A glutamate sits in the loop just beyond the greasy opening helix of a chemosensory protein from the cricket Gryllus longicercus, putting a negative charge beside a stretch rich in leucine and valine. That was the site for a 65-residue minibinder made of two helices and a connecting loop. All the structures and effects here were computed, with predicted complexes judged at their interface, and none was measured.

Target sequence: MKTLVFLCLAVATVMAVEKYPDQWDNYPIDDVLKNDRILVVYIKCSLQDTPCSNKEAERLRQYLPEAIRTGCERCTDKQKELARYVIRFLREHKPQEWASIVSKYDPTGELRAKYEHFLKA

Starting binder: SPNEIKIHLIFIIIILLITKERLKAVEERPEPPEEKEKAKKRIRAQARAAILIILISLYQLIQDQ

A model of the two together, with the target as the first chain:
């Protein structure tokens, strides 16, 4: 009994999911969302298949496929809250652009239930 | 028992194999080198903690004999 508990605990310790860098936890997202020119740069970058000149937007474009595919599994709790805030903002203020992002990253619509569940947290 | 000692050694090997694969996976990420090194340090620390847990279990096994 005690041996099995120790061995399972040891395996669980090394199976932990490695989170995205925590430098993004306190990203000043309102500087992007409340400046339409900057927001458009980020949206265009997320929709294109080629590298972007804005370094922060390009980093987001690189992370998006994995984050969406995994349901933000590697996101910290703060990063999940930032993502929820951004999605709610886009759905309200940029609905056509939001639809374009959904079409690119969820073309079959199979992820709709998952991201609606994600938003309710 | 001799079988329990063998099981502890097998789990140490499993921990090392898992750690090797985790370190390899970190290298393939898009993050900057600085963040990759932080991740590798955490992965190595987790491996050391896991091995310590196994060694504590082994010590208790020997003491119970």
């Amino acid at each position: 009994m005690k041996t099995l508990v120790f061995l399972c605990l040891a395996v669980a310790t090394v199976m932990a999911v490695e989170k995205y860098p925590d430098q993004w936890d306190n990203y000043p997202i309102d500087d992007v969302l409340k400046n339409d020119r900057i927001l458009v740069v980020y949206i265009k970058c997320s929709l294109q298949d080629t590298p972007c000149s804005n370094k922060e937007a390009e980093r987001l474009r690189q992370y998006l496929p994995e984050a969406i595919r995994t349901g933000c599994e590697r996101c910290t709790d703060k990063q999940k809250e930032l993502a929820r805030y951004v999605i709610r903002f886009l759905r309200e203020h940029k609905p056509q652009e939001w639809a374009s992002i959904v079409s690119k990253y969820d073309p079959t619509g199979e992820l709709r239930a998952k991201y609606e569940h994600f938003l309710k947290a | 028992s001799p079988n329990e000692i063998k099981i502890h050694l097998i789990f140490i090997i499993i921990i090392l194999l898992i750690t090797k694969e985790r370190l390899k996976a970190v290298e393939e990420r898009p993050e900057p080198p600085e963040e990759k090194e932080k991740a590798k340090k955490r992965i190595r620390a987790q491996a050391r903690a896991a091995i310590l847990i196994i060694l504590i279990s082994l010590y208790q096994l020997i003491q119970d004999q």

The glutamate was the target's E18. The binder's helices lay along the target's helix from F6 to M15, while its loop reached toward the target's Y63 and R74. Each step made a few replacements in the parent sequence, meaning the best design up to that point.

Introducing F11M+Q46H+A47I brought a large decline in predicted binding. In the binder's first helix, F11 had rested against the target's L7 and V11, while Q46 and A47 in the second only grazed the region around the target's V14. The variant could not be placed reliably. Losing the ring or crowding the small alanine's position might have been responsible, and the parent sequence stayed.

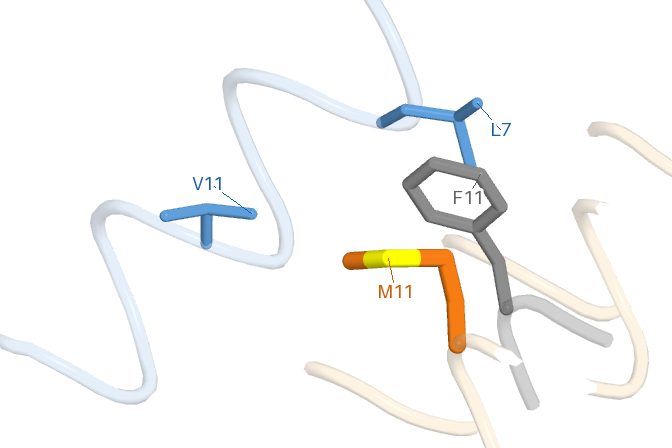
F11M beside the target's L7 and V11, with the old side chain gray, the new one orange and target residues blue. In every panel, a dashed line is a polar contact in that particular model; some don't hold up in repeat predictions, and the text doesn't count them.

Binding was next evaluated for A39N+Q60M, which neither helped nor hurt the prediction appreciably. Both sat in the binder's second helix. N39 gave up alanine's contact with the target's E18, though the binder's I43 now leaned on that residue. M60 met the target's F6 as glutamine had, suggesting that either long side chain could cover the ring. Neither replacement was kept.

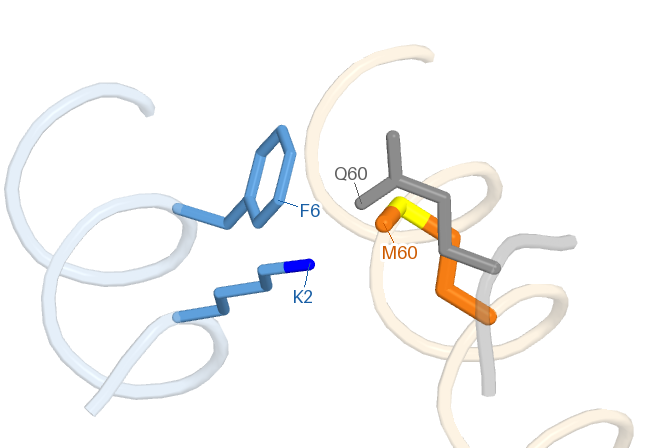
Q60M with the target's K2 and F6.

What R22K+Q46E+A50L did was leave modelled binding about where it was. The binder's R22, in the first helix, had hydrogen-bonded to the backbone of the target's V14 and A16, touched V14 and formed a salt bridge with E18. Lysine retained only the backbone bonds. The binder's E46 settled against the target's T13, and L50 touched A10 and T13 as alanine had, so there seemed to be room for a leucine. The parent sequence was unchanged.

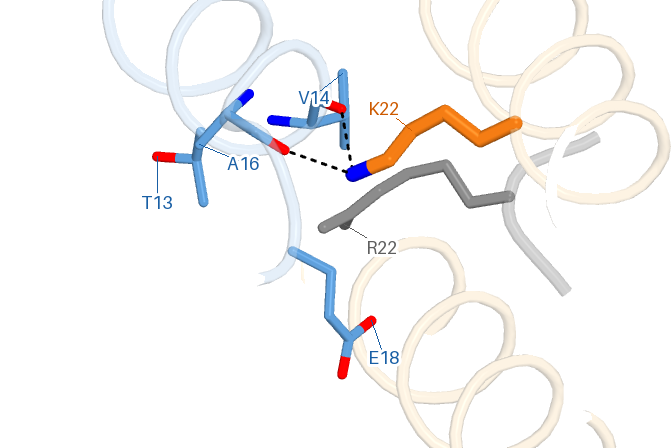
R22K near the target's T13, V14, A16 and E18.

With I18L+E35R+I43F in place, the binder appeared to match the parent sequence in predicted binding. Its I18 had spanned the target's V14 and M15, whereas leucine reached only V14. The binder's R35 still lay against the target's P21 despite the charge reversal, and F43 pressed on E18, whose salt bridge with the binder's R22 gave way to one with R29. Gains and losses may have cancelled, and the set was dropped.

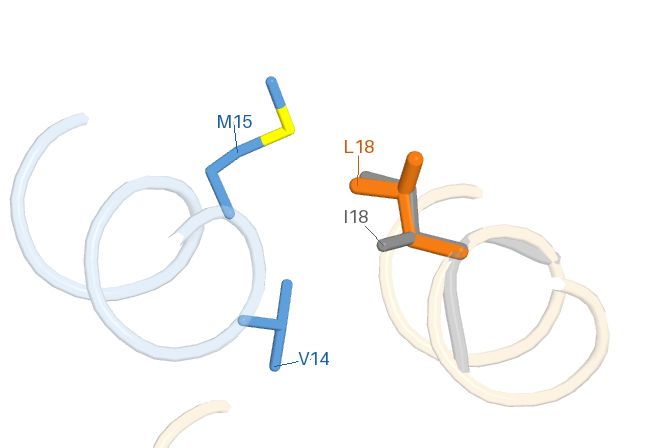
I18L with the target's V14 and M15, the old binder overlaid on the new pose.

When the binder took on H8Y+R42H+Q46N, its predicted engagement with the target was impaired. Y8 gained a hydrogen bond to the target's T3, and N46 touched T13. But H42, shorter than arginine and mostly uncharged, lost the salt bridge to the target's E18, as did the binder's R22. A new bridge from the binder's R29 apparently did not compensate, and the parent sequence remained.

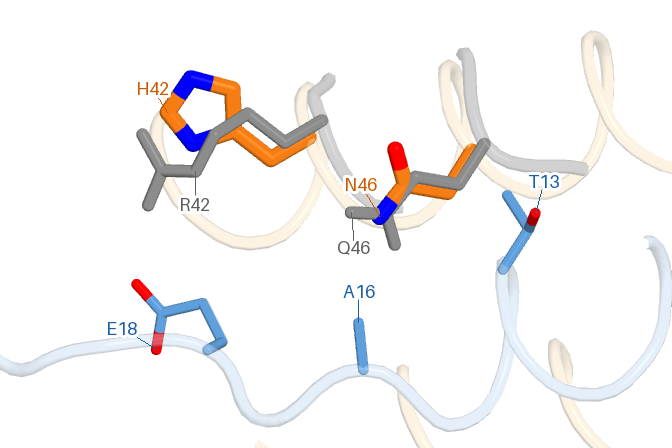
Q46N and R42H near the target's T13, A16 and E18.

Our model suggested that I15Q+A49L severely hindered recognition of the target. The binder's I15 had nestled among the target's A10, V11 and V14, while A49 only brushed T13. No trustworthy complex emerged, and both replacements were discarded. A polar amide would be poorly satisfied in such an oily patch, making Q15 a plausible cause, although this step could not separate the two.

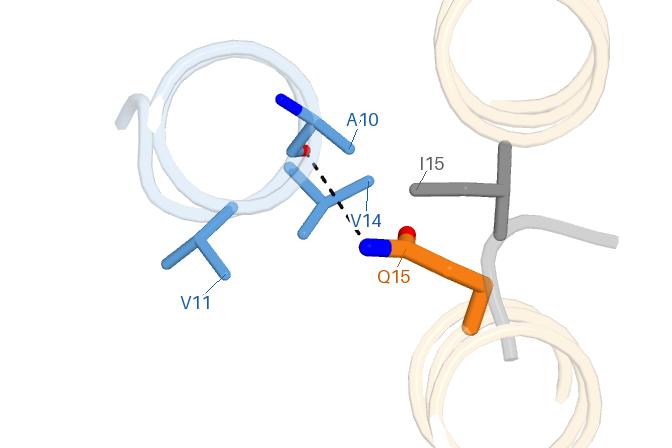
I15Q with the target's A10, V11 and V14.

Introducing T19A+E21K+P33E gave no real shift in computed binding. The binder's position 19 skimmed the target's V14 as either threonine or alanine, and positions 21 and 33 had no lasting contact before or after. Their place outside the core of the interface probably explained the tolerance. None was carried forward.

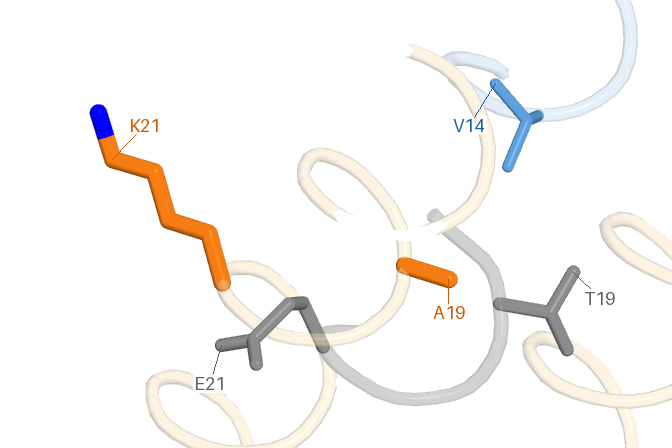
T19A and E21K, shown with the target's V14.

Binding was then evaluated for I18V+R22E+E35R, which badly hurt the prediction and left the binder without a dependable position. R35 had been tolerated earlier, pointing suspicion at the others. Valine shortened the binder side chain covering the target's V14 and M15. E22 could not donate arginine's hydrogen bonds to the target backbone, and it would bring a negative charge toward the target's E18. The parent sequence stood.

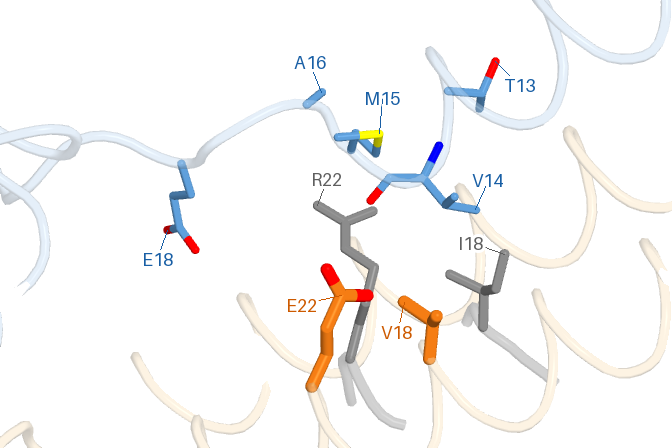
R22E and I18V beside the target's T13 to A16 and E18.

What F11Y+I15V+A39I did was boost predicted binding. The binder's Y11 kept an aromatic ring on the target's L7 and V11, and V15 stayed hydrophobic while touching only V14. I39 offered the target's E18 a larger surface than alanine had. Elsewhere, the binder's R29 hydrogen-bonded to the backbone of E18, its Q46 also bonded to E18, and its P30 reached the target's E66. A snugger fit around the glutamate may have helped, though no single replacement could be credited. All three entered the new parent sequence.

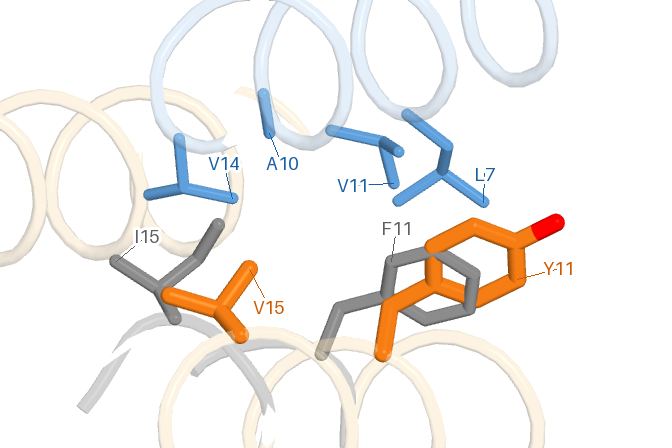
I15V and F11Y with the target's L7, A10, V11 and V14.

With I39V+I56V in place, the binder was predicted to fall far short of that parent sequence. Each replacement trimmed one carbon from a side chain in the second helix, yet V39 still touched the target's E18 and V56 still touched F6. The binder's R29 let go of E18, and its P30 moved from the target's E66 to Q62. These shifts did not readily explain so large a drop. Both isoleucines stayed.

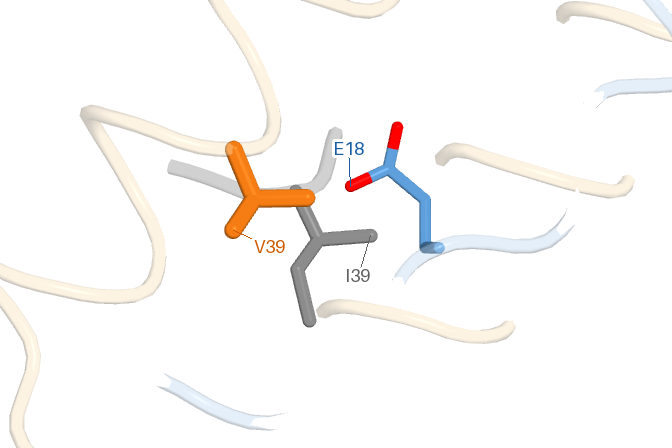
I39V next to the target's E18.

When the binder took on E31V+E35K+A50T, its modelled engagement was greatly weakened, with no convincing placement. In the binder's loop, E31 had lain against the target's Y20, P21 and Y63, a reach valine might lack. E35 had touched the target's P21, and A50 faced A10 and T13. Threonine branches close to the backbone, which could be awkward even where leucine had fitted. The set was rejected.

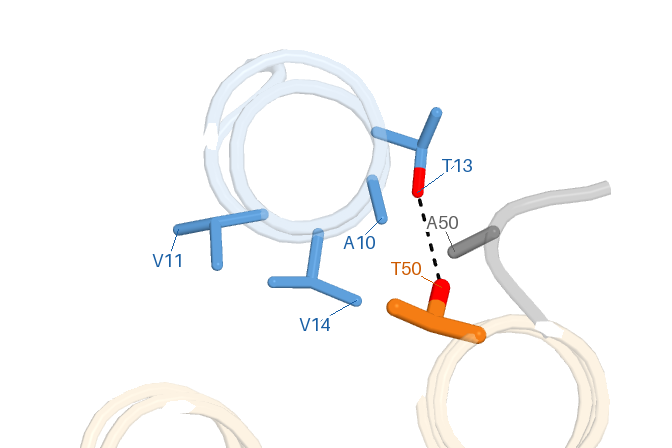
A50T with the target's A10, V11, T13 and V14.

Our model suggested that I39E+R42K strongly hindered recognition. The binder's K42 preserved the salt bridge with the target's E18, but E39 placed a second negative charge right beside that glutamate, and the binder's R29 lost its hold there. Repulsion was the likeliest explanation, although lysine's part was not tested alone. The parent sequence was retained.

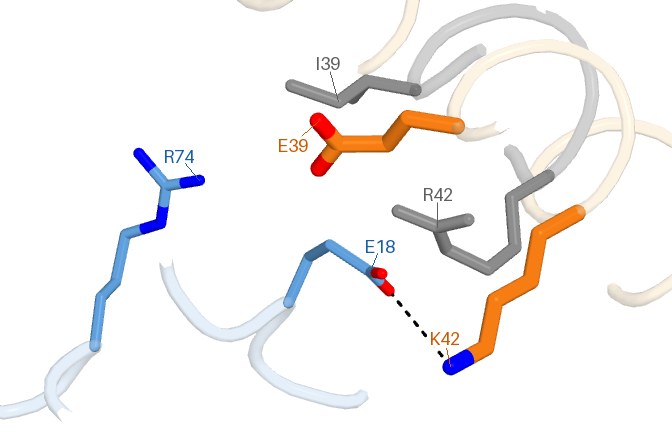
I39E and R42K with the target's E18 and R74.

Introducing E4R+R22K+E31Q produced a steep decline in expected binding. The binder's R4 lost a faint contact with the target's T3. K22 again kept the backbone bonds without the bridge to the target's E18, and Q31 held the target's Y63 but not Y20 or P21. The binder's R29 swung from E18 to the target's E66. Since K22 had been tolerated before, the rearranged loop may have mattered more. Nothing was kept.

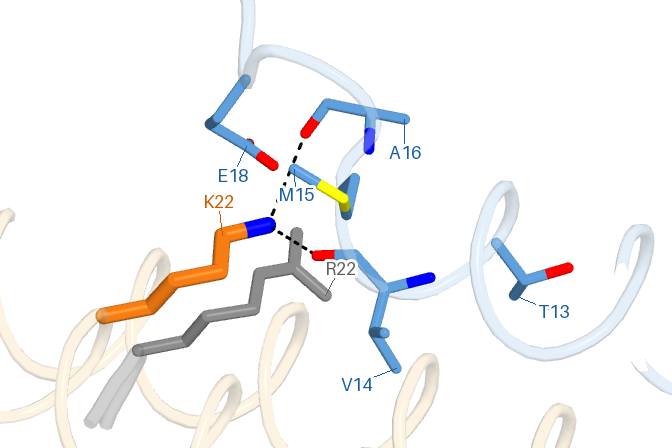
R22K alongside the target's T13 to A16 and E18.

Binding was evaluated for E31L+Q46D+Q60F, which hurt the prediction. The binder's L31 touched only the target's Y63, and its R29 again left E18 for the target's E66. D46, shorter than glutamine and negatively charged, lost the hydrogen bond to E18 and most of its contact with the target's T13. F60 stayed on the target's F6. The loss plausibly lay around the binder's loop and position 46, and the parent sequence held.

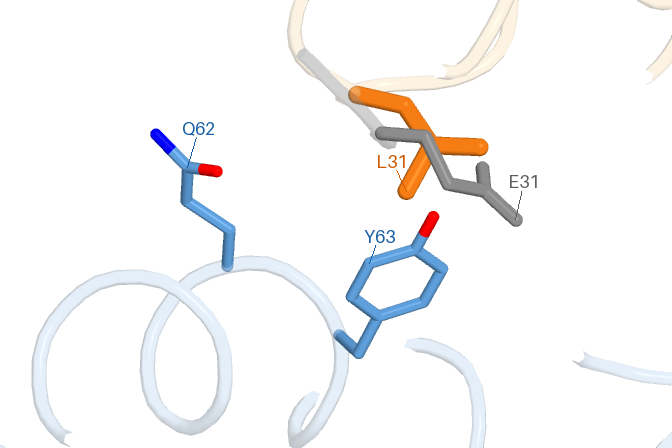
E31L with the target's Q62 and Y63, the old binder superimposed on the new pose.

What I43S+A50V+D64E did was sharply reduce computed binding. The binder's S43 lost isoleucine's light touch on the target's E18, and position 64 remained out of contact. V50 met the target's A10 and V14 in place of A10 and T13. The binder's first helix gained contacts near the target's N-terminus, while its R22 and R29 released E18. Valine, branched like threonine, may have nudged the helices out of alignment. These replacements were set aside.

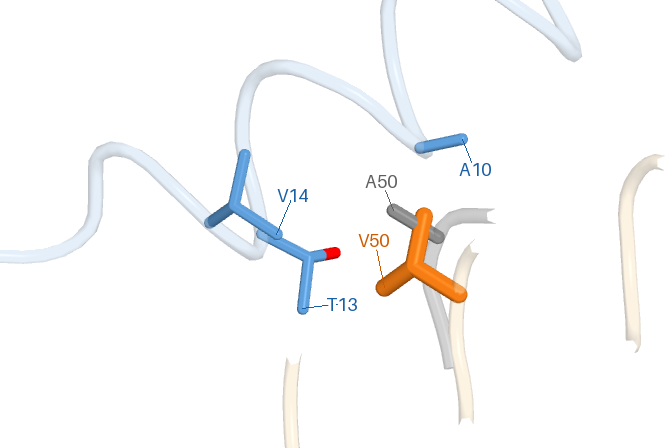
A50V with the target's A10, T13 and V14.

With I18W+E35W+S57F in place, the binder appeared to bind far less well in the model, and its position became uncertain. All three put large rings at existing contacts: the binder's I18 had met the target's V14 and M15, E35 had met P21, and little S57 had met F6. Crowding was a reasonable guess, though its location was unclear. The parent sequence continued unchanged.

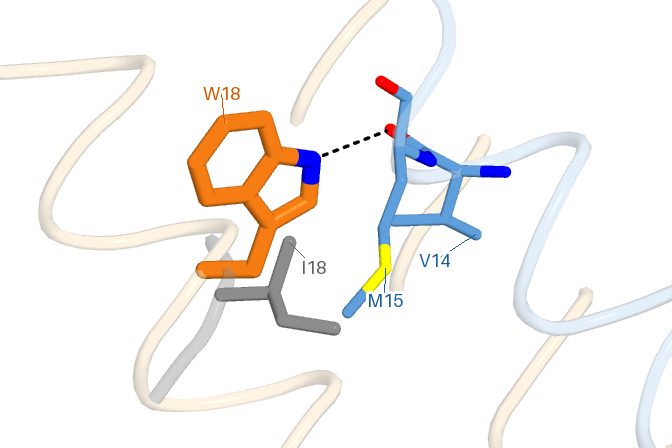
I18W beside the target's V14 and M15.

When the binder took on R29M+A49L, its predicted engagement was enhanced. In the loop, R29 had contacted the target's E18 but also sat close to the target's positively charged R74. Methionine gave up E18 and lay against R74 without that repulsion. The binder's L49 turned a glancing contact with the target's T13 into real packing, which also made Q15 the likelier culprit in the earlier I15Q+A49L step. Either replacement could have driven the gain, which came even though the binder's R22 lost its salt bridge. Both were kept.

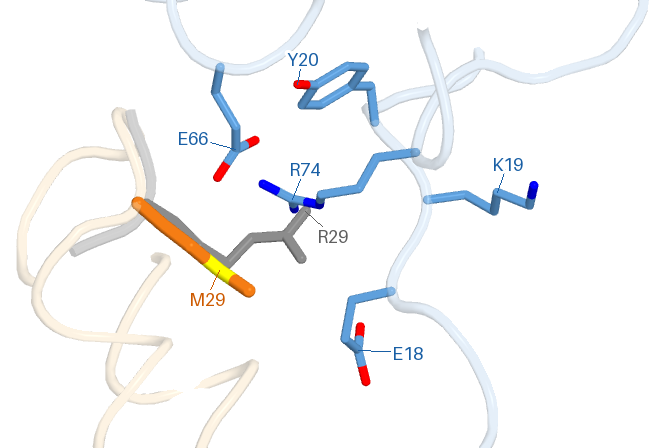
R29M with the target's E18, K19, Y20, E66 and R74.

That made the best design overall F11Y+I15V+R29M+A39I+A49L, with a confidently modelled interface and predicted binding far better than at the start.

Final binder: SPNEIKIHLIYIIIVLLITKERLKAVEEMPEPPEEKEKIKKRIRAQARLAILIILISLYQLIQDQ

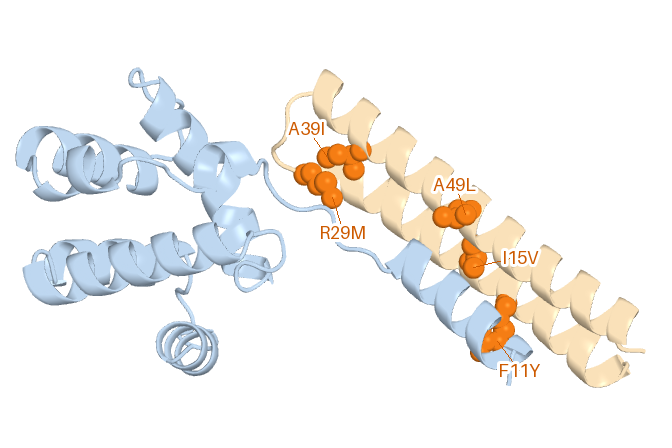
The whole final complex, with the target pale blue, the binder pale orange and side chains differing from the start as orange spheres.

For this target, the predictions favored a largely hydrophobic face along its opening helix. The binder's Y11, V15 and I18 covered the target's L7, V11, V14 and M15, while its L49, A50, I53, I54 and I56 covered the stretch from F6 to T13, with S57 and Q60 also against F6. That suggested an aromatic ring at binder position 11, aliphatic side chains at 15, 18 and 49, and alanine or leucine at 50.

Around the target's loop, the predictions favored a backbone hydrogen-bond donor at binder position 22, arginine at 42 to pair with the target's E18, and isoleucine at 39 to lie against it. Near the target's Y63 and R74, they favored uncharged methionine at binder position 29 and glutamate at 31, every replacement of which came in a weaker predicted binder. The things to avoid, inferred from replacements made in groups, were acidic side chains at 22 or 39, a polar one at 15, shortened isoleucines at 39 and 56, valine or threonine at 50, and bulky rings at 18 and 57.